# Shaping a minibinder against a bacterial isochorismatase-like protein

The target is an isochorismatase-like domain-containing protein from bacteria. Its binding site pairs a helical surface with a neighboring loop.

Target sequence: MKPDKTAIVLIEYQNDFVSEGGAQHEAVRDVMRATNMLANSVALLDGARQAGLTILHVPISFAEGYPELSTRPYGILAGVIAARAFRRGSWGAQIADAMAPIDGEIVVEGKRGLDCFASTNIDFILRQHGITHLAIAGFLTNCCVESTMRSAYERGYHVATLIDCCATIGEEEQRVAITKDFPMFSLPMTGREFLAQFG

Starting minibinder, 78 residues: SEKAILERQKKKLKKIKKAFKKRGLIPNKDLKKLIKVVKALEASYNSGNFDQDLANEALILIAILEKFIRKYDKAKRQ

Predicted complex (target, then binder):
């Protein structure tokens, strides 16, 4: 595996999901604990740094009042508004300390929707770095992770999904996404299995 | 290996303690917890019942503390 052509995409490791007191933390806490998702993700990030992979942090945030979103919101984004999640400048919108970027890593700007590609410059960044292989991790397994996986697949990237580094709101949603959806559009594997390809 | 994990965590703790001392910082709550967790992890290893949950907790605390040190150093430069 060629580290200089490989990136990890770390979706929304922000306090609102990761940390006690975060607006969405209680929603994901049980799956995070059951899977050891945060510890697995910290190990993934550490190993990716050691392997020299391109590291993309992709946080989501919104201006006060959510002006970027529909005036008649529905579905998951209506839930984001109702929870007052990911407000720009809030502690909740900050990337959690355990997953904090370091110098030389990329924080992708502009994520306002579920798919990392739709509202950001991520595809430009990936092309500039010659990236052909993506490994996708983060929140929510059956939402932003899945949407990003599908978009990356359709754009021609070789896609791995890091099944022990993803979390969503329920065990059933997690299991269905990982066992039914992920194999259609990616090579599902653990963070450890992924990193072993560079050792 | 469980031994390799334990030794890595012990090395990281030693480095973080040295970093706090070098900067004149007293241990914060995260460092105090990491000391306890690593001590318990070593005890679990020595007893033949390696506690992976403690190893995971140590890994998370180390990441948090390393970020704290980077933030402290950045603030001192500004």

The binder's third helix lies across target Leu38, Ala39, Val42 and Ala43 on the helical surface, and Asp97, Ala98, Ala100 and Ile102 in the loop. Its first helix reaches target Asp46.

None of these binders was made or assayed; all structures and outcomes are computed. Mutations always belong to the binder, and each mutant is compared with the template, the best design so far.

## Along the binder's third helix

What does Leu59Ile/Leu65Ala do? Leu59 rests against target Val42 and Ala43, while Leu65 has no lasting contact with the target.

Prediction: The mutant is expected to be a stronger binder and becomes the template. Ile59 keeps only Val42, and Ala65 stays clear of the target, so the contacts do not explain the gain.

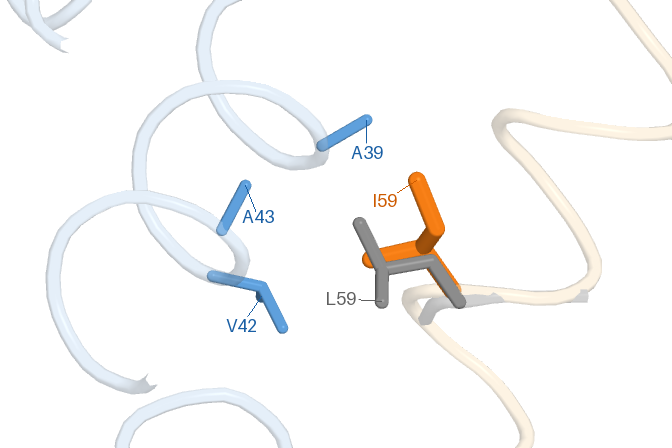
Leu59Ile beside target Ala39, Val42 and Ala43, with the old side chain gray, the new one orange and target residues blue. In every panel, a dashed line is a polar contact in that particular model; the text follows the consensus of the predictions, so the two can differ.

What follows from Ile26Pro/Lys67Ala? Ile26 sits in a binder loop off the interface, and Lys67 touches target Ala100 and forms a salt bridge with Asp97.

Prediction: Predicted affinity rises, and both mutations join the template. Ala67 touches Asp97, binder Lys71 takes over the salt bridge, and binder Ala63 gains target Val42. A smaller side chain may let the helix settle closer, though the proline could also contribute.

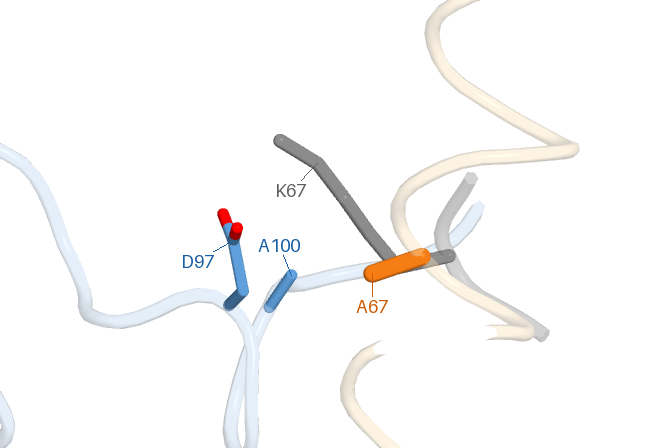
Lys67Ala beside target Asp97 and Ala100.

## Between the target's helical surface and loop

How does Arg8Gln/Lys11Arg/Asn56Gly/Ile64Thr fare? Arg8 pairs with target Asp46, Lys11 has no steady partner, Asn56 meets target Ala39, and Ile64 covers target Asp97 and Ala98.

Prediction: Predicted affinity falls. Neither Gln8 nor Arg11 engages the target, Gly56 only grazes Ala39, Thr64 loses Ala98, and binder Ala63 leaves target Val42. Thinner packing is a plausible cause.

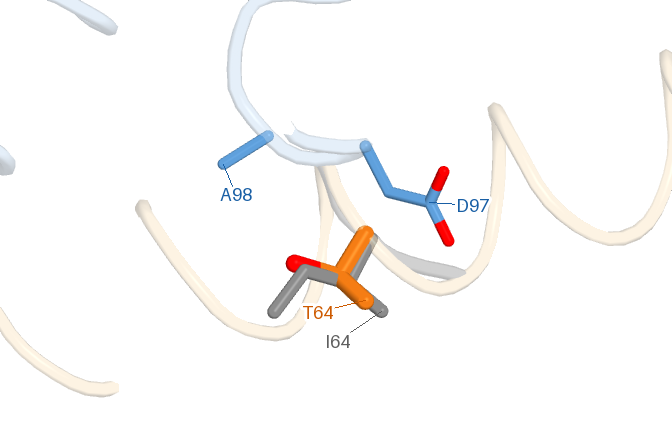
Ile64Thr beside target Asp97 and Ala98.

What about Arg8Gln/Ile59Met/Ile64Asn/Ala67Arg? Arg8 bridges to target Asp46, Ile59 touches target Val42, and Ile64 and Ala67 lie against the target loop.

Prediction: A far weaker binder is expected, with no reliable placement on the target. Losing nonpolar surface at 64 and adding bulk at 67 may both hurt.

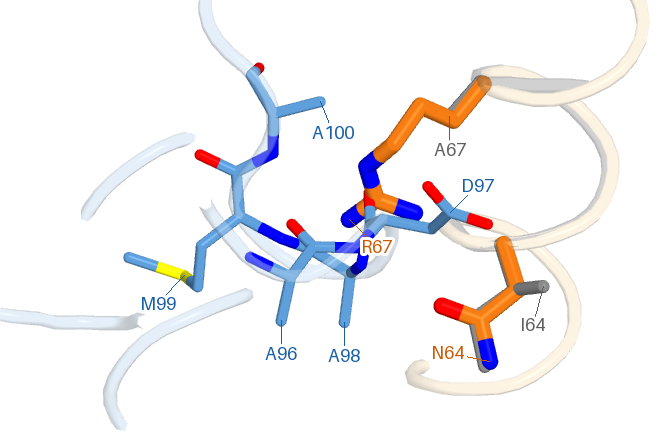
Ala67Arg and Ile64Asn laid onto the template's pose, near target residues Ala96 through Ala100.

What happens with Asn56His/Ile60Arg/Ala63Glu/Ile64Trp? Together, the original residues cover target Leu38, Ala39, Val42, Asp97 and Ala98.

Prediction: Predicted affinity falls sharply, and the bound arrangement is uncertain. Charges at 60 and 63 would face mostly nonpolar surface, where shedding their water is probably costly.

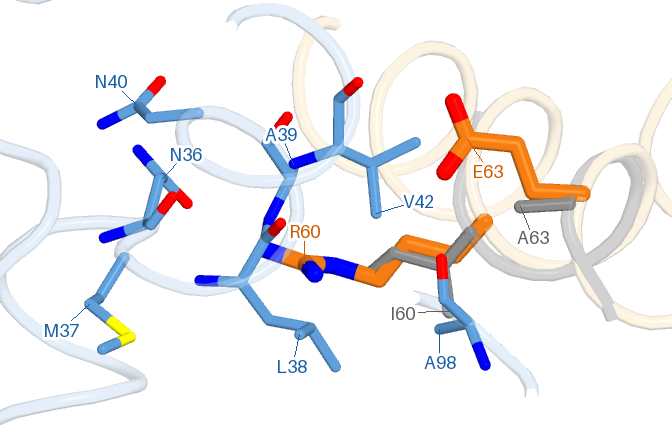
Ile60Arg and Ala63Glu overlaid on the template's pose, near target Leu38, Ala39, Val42 and Ala98.

Where does Arg8Tyr/Ile64Leu/Ala67Ser/Ala75Glu lead? Arg8 pairs with target Asp46, Ile64 and Ala67 meet the target loop, and Ala75 is off the interface.

Prediction: This is expected to be a much weaker binder. Tyr8 hydrogen-bonds to Asp46, Leu64 and Ser67 keep their loop contacts, and Glu75 finds no partner. Binder Ala63 loses target Val42, suggesting a less snug helix, but these shifts hardly explain so large a drop.

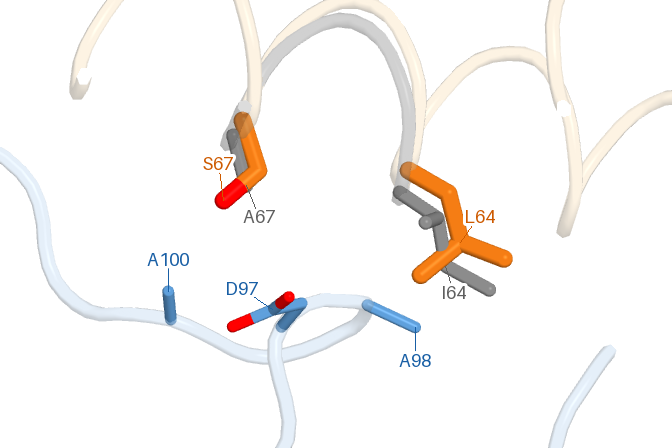
Ile64Leu and Ala67Ser beside target Asp97, Ala98 and Ala100.

How does the site receive Asn56Val/Ile60Met/Ile64Trp/Ala67Asn? Asn56 and Ile60 share target Ala39, Ile60 also touches Leu38, and Ile64 and Ala67 share target Asp97.

Prediction: Predicted affinity falls steeply, and no dependable complex emerges. All but the valine lengthen the side chain, so crowding is possible, especially from tryptophan.

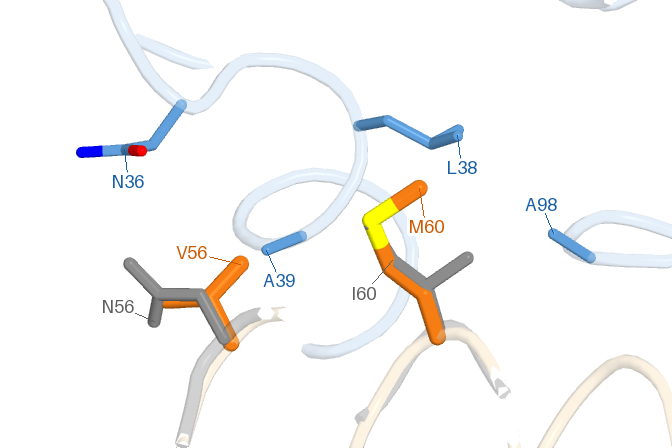
Asn56Val and Ile60Met laid onto the template's pose, near target Asn36, Leu38, Ala39 and Ala98.

## Binder position 64 and the target loop

What does Ile64Ser/Tyr72Ile change? Ile64 leans on target Asp97 and Ala98, whereas Tyr72 has no steady target contact.

Prediction: A weaker binder is expected. Ser64 hydrogen-bonds to the Ala98 backbone, and Ile72 stays unengaged. Binder Arg8 loses its salt bridge, and binder Asp30 nears the similarly charged target Asp97. The new hydrogen bond apparently cannot offset these changes and the lost packing.

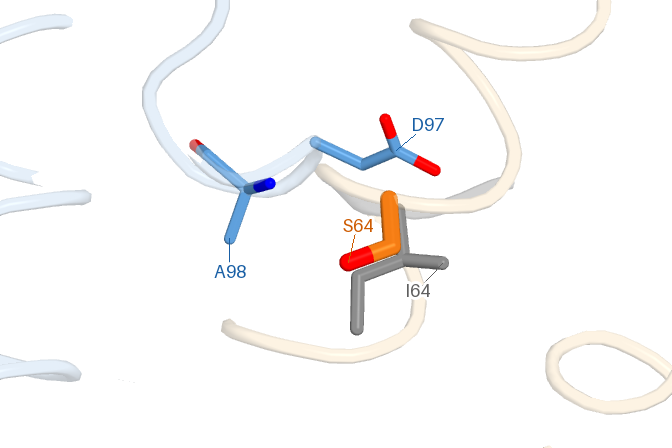
Ile64Ser beside target Asp97 and Ala98.

And Leu54Gln/Ile64Ser? This combines the same loop-facing mutation with one at Leu54, a third-helix residue outside the interface.

Prediction: Predicted affinity falls a long way. Ser64 only brushes the target loop, Gln54 has no target partner, and binder Arg8 again parts from target Asp46. Serine is probably too small to fill isoleucine's space.

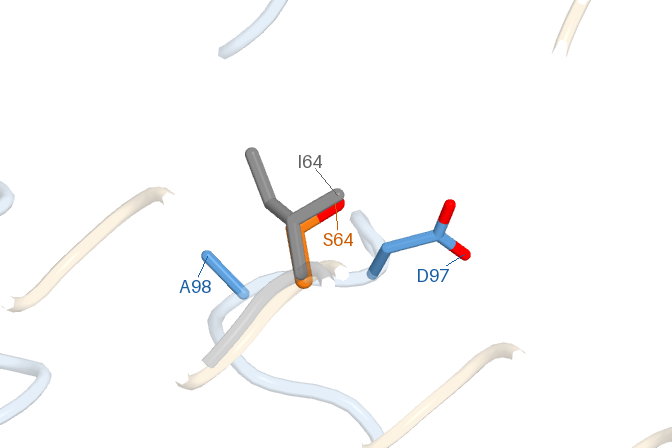
Ile64Ser with target Asp97 and Ala98.

What of Arg8Lys/Ile64Ser? Here the accompanying mutation replaces the partner of target Asp46 with another positive residue.

Prediction: The mutant is expected to be a far weaker binder. Lys8 does not hold Asp46, and Ser64 scarcely reaches the loop. A new salt bridge from binder Lys17 to target Asp97 seems insufficient compensation.

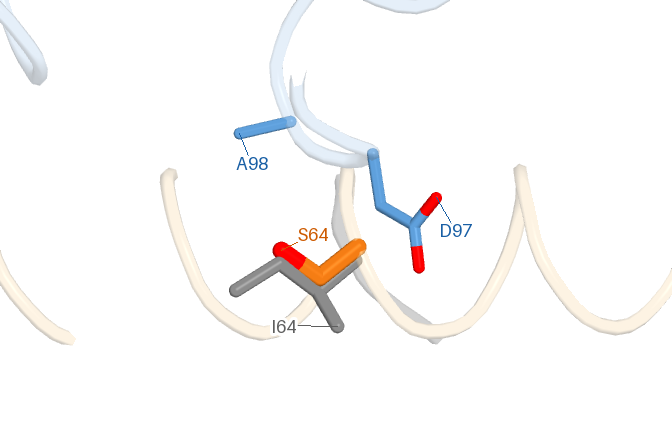
Ile64Ser next to target Asp97 and Ala98.

## The middle and far end of the third helix

What comes of Arg8Ala/Ala63Met/Arg70Met/Lys71Ile? Arg8 and Lys71 pair with target Asp46 and Asp97, Ala63 nestles against target Val42 and Ala98, and Arg70 rests on target Ile102.

Prediction: Predicted affinity falls heavily, leaving no trustworthy pose. Both salt-bridging side chains are gone, and methionine may not fit where Ala63 sits.

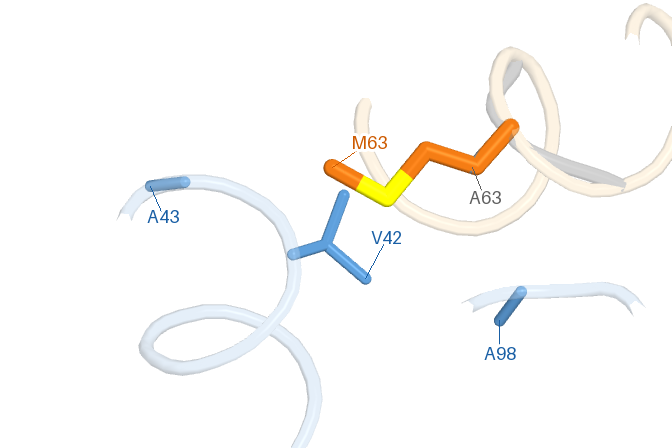
Ala63Met overlaid on the template's pose, near target Val42, Ala43 and Ala98.

How about Arg8Lys/Ile59Leu/Ala67Leu/Lys71Thr? Arg8 meets target Asp46, Ile59 meets target Val42, and Ala67 and Lys71 both engage target Asp97.

Prediction: A much weaker binder is expected, and its position on the target is unresolved. Thr71 cannot form a salt bridge, and Leu67 may crowd the loop.

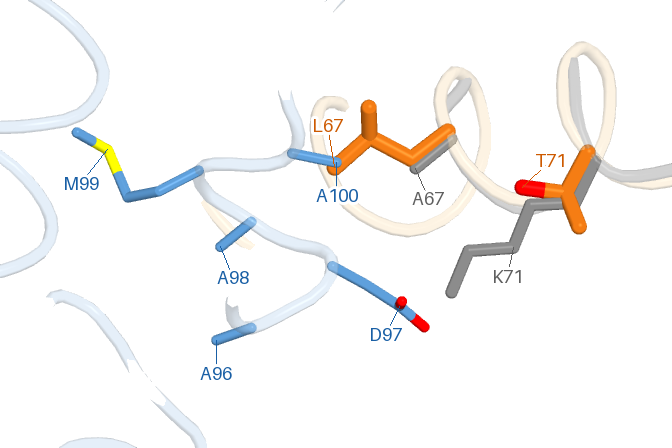
Ala67Leu and Lys71Thr laid onto the template's pose, near target residues Ala96 through Ala100.

## Around target Ala39 and the interface rim

What does Asn56Phe/Ala67Asn bring? Asn56 touches target Ala39, and Ala67 touches target Asp97.

Prediction: Predicted affinity falls greatly. Yet Phe56 keeps Ala39 and adds target Asn36, while Asn67 hydrogen-bonds to the Asp97 backbone and reaches target Ala100. These added contacts leave the loss unexplained.

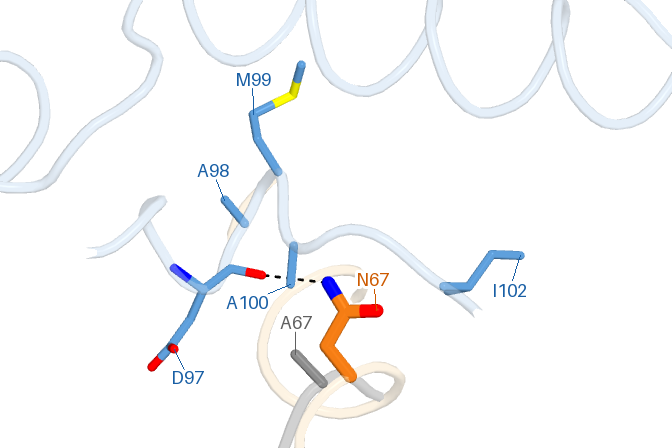
Ala67Asn beside target Asp97, Ala98, Met99, Ala100 and Ile102.

Which way does Asn56Glu/Ile60Tyr go? Both original residues sit against target Ala39, and Ile60 also meets target Leu38.

Prediction: It is expected to be a far weaker binder, without a convincing bound position. A charge and a large ring may fit this nonpolar patch poorly, though their effects cannot be separated.

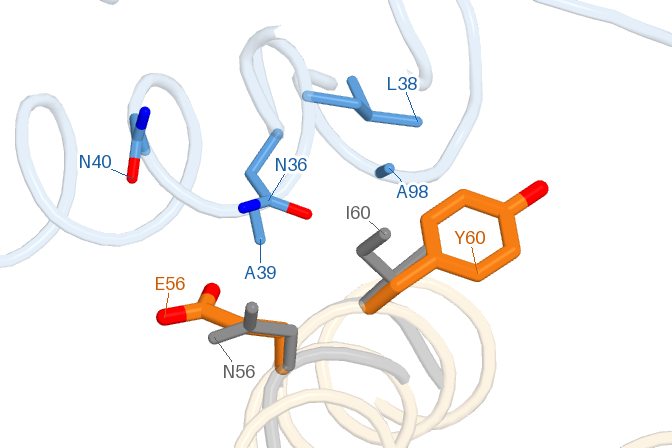
Ile60Tyr and Asn56Glu overlaid on the template's pose, near target Asn36, Leu38, Ala39, Asn40 and Ala98.

What results from Lys15Ala/Asn49Asp/Gln52Glu/Phe68Gln? Lys15 is in the binder's first helix, Asn49 in a loop, and Gln52 and Phe68 in the third helix; none steadily touches the target.

Prediction: Predicted affinity rises, and all four mutations enter the template. Only Gln68 reaches the target, skimming Asp97, so direct contacts do not account for the gain. Altered surface charge or folding may play a part.

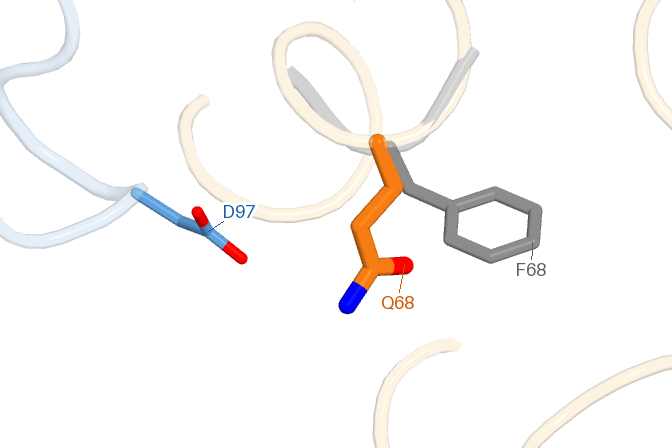
Phe68Gln beside target Asp97.

## The whole interface

The best design carries Lys15Ala/Ile26Pro/Asn49Asp/Gln52Glu/Leu59Ile/Leu65Ala/Lys67Ala/Phe68Gln. It is expected to be a far stronger binder than the starting design, and its interface is modelled with confidence.

Final sequence: SEKAILERQKKKLKAIKKAFKKRGLPPNKDLKKLIKVVKALEASYNSGDFDEDLANEAIILIAIAEAQIRKYDKAKRQ

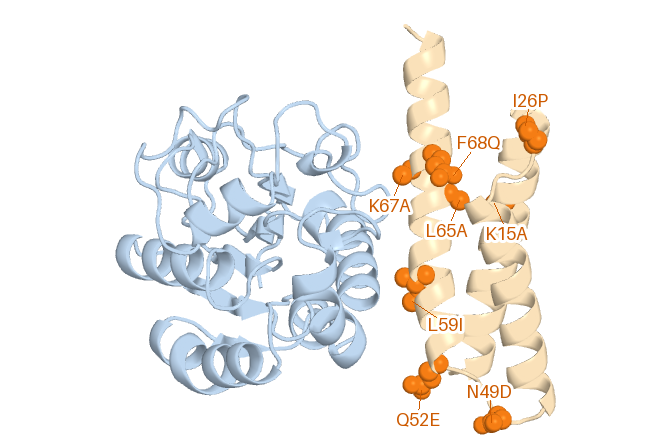
The final complex, with the target pale blue, the binder pale orange and side chains that differ from the start as orange spheres.

The predictions favor a helix with a compact, mostly nonpolar face. Isoleucines at binder positions 59, 60 and 64 cover target Val42, Leu38 with Ala39, and Asp97 with Ala98, respectively. Alanines at 63 and 67 appear to allow a close approach. At the edges, binder Asn56 meets target Ala39, binder Lys71 supplies a positive partner for target Asp97, and binder Arg70 rests on target Ile102, albeit near the like charge of target Arg49. The salt bridge from binder Arg8 is not among the final contacts, so it may be dispensable.

The predictions disfavor mutants that put charge or extra bulk at 56, 60 or 63, replace Ile64, enlarge Ala67 or remove Lys71. Because every mutation comes with others, these preferences are inferred from combinations. Together they favor preserving the close fit of the helix over trading it for extra hydrogen bonds or larger side chains.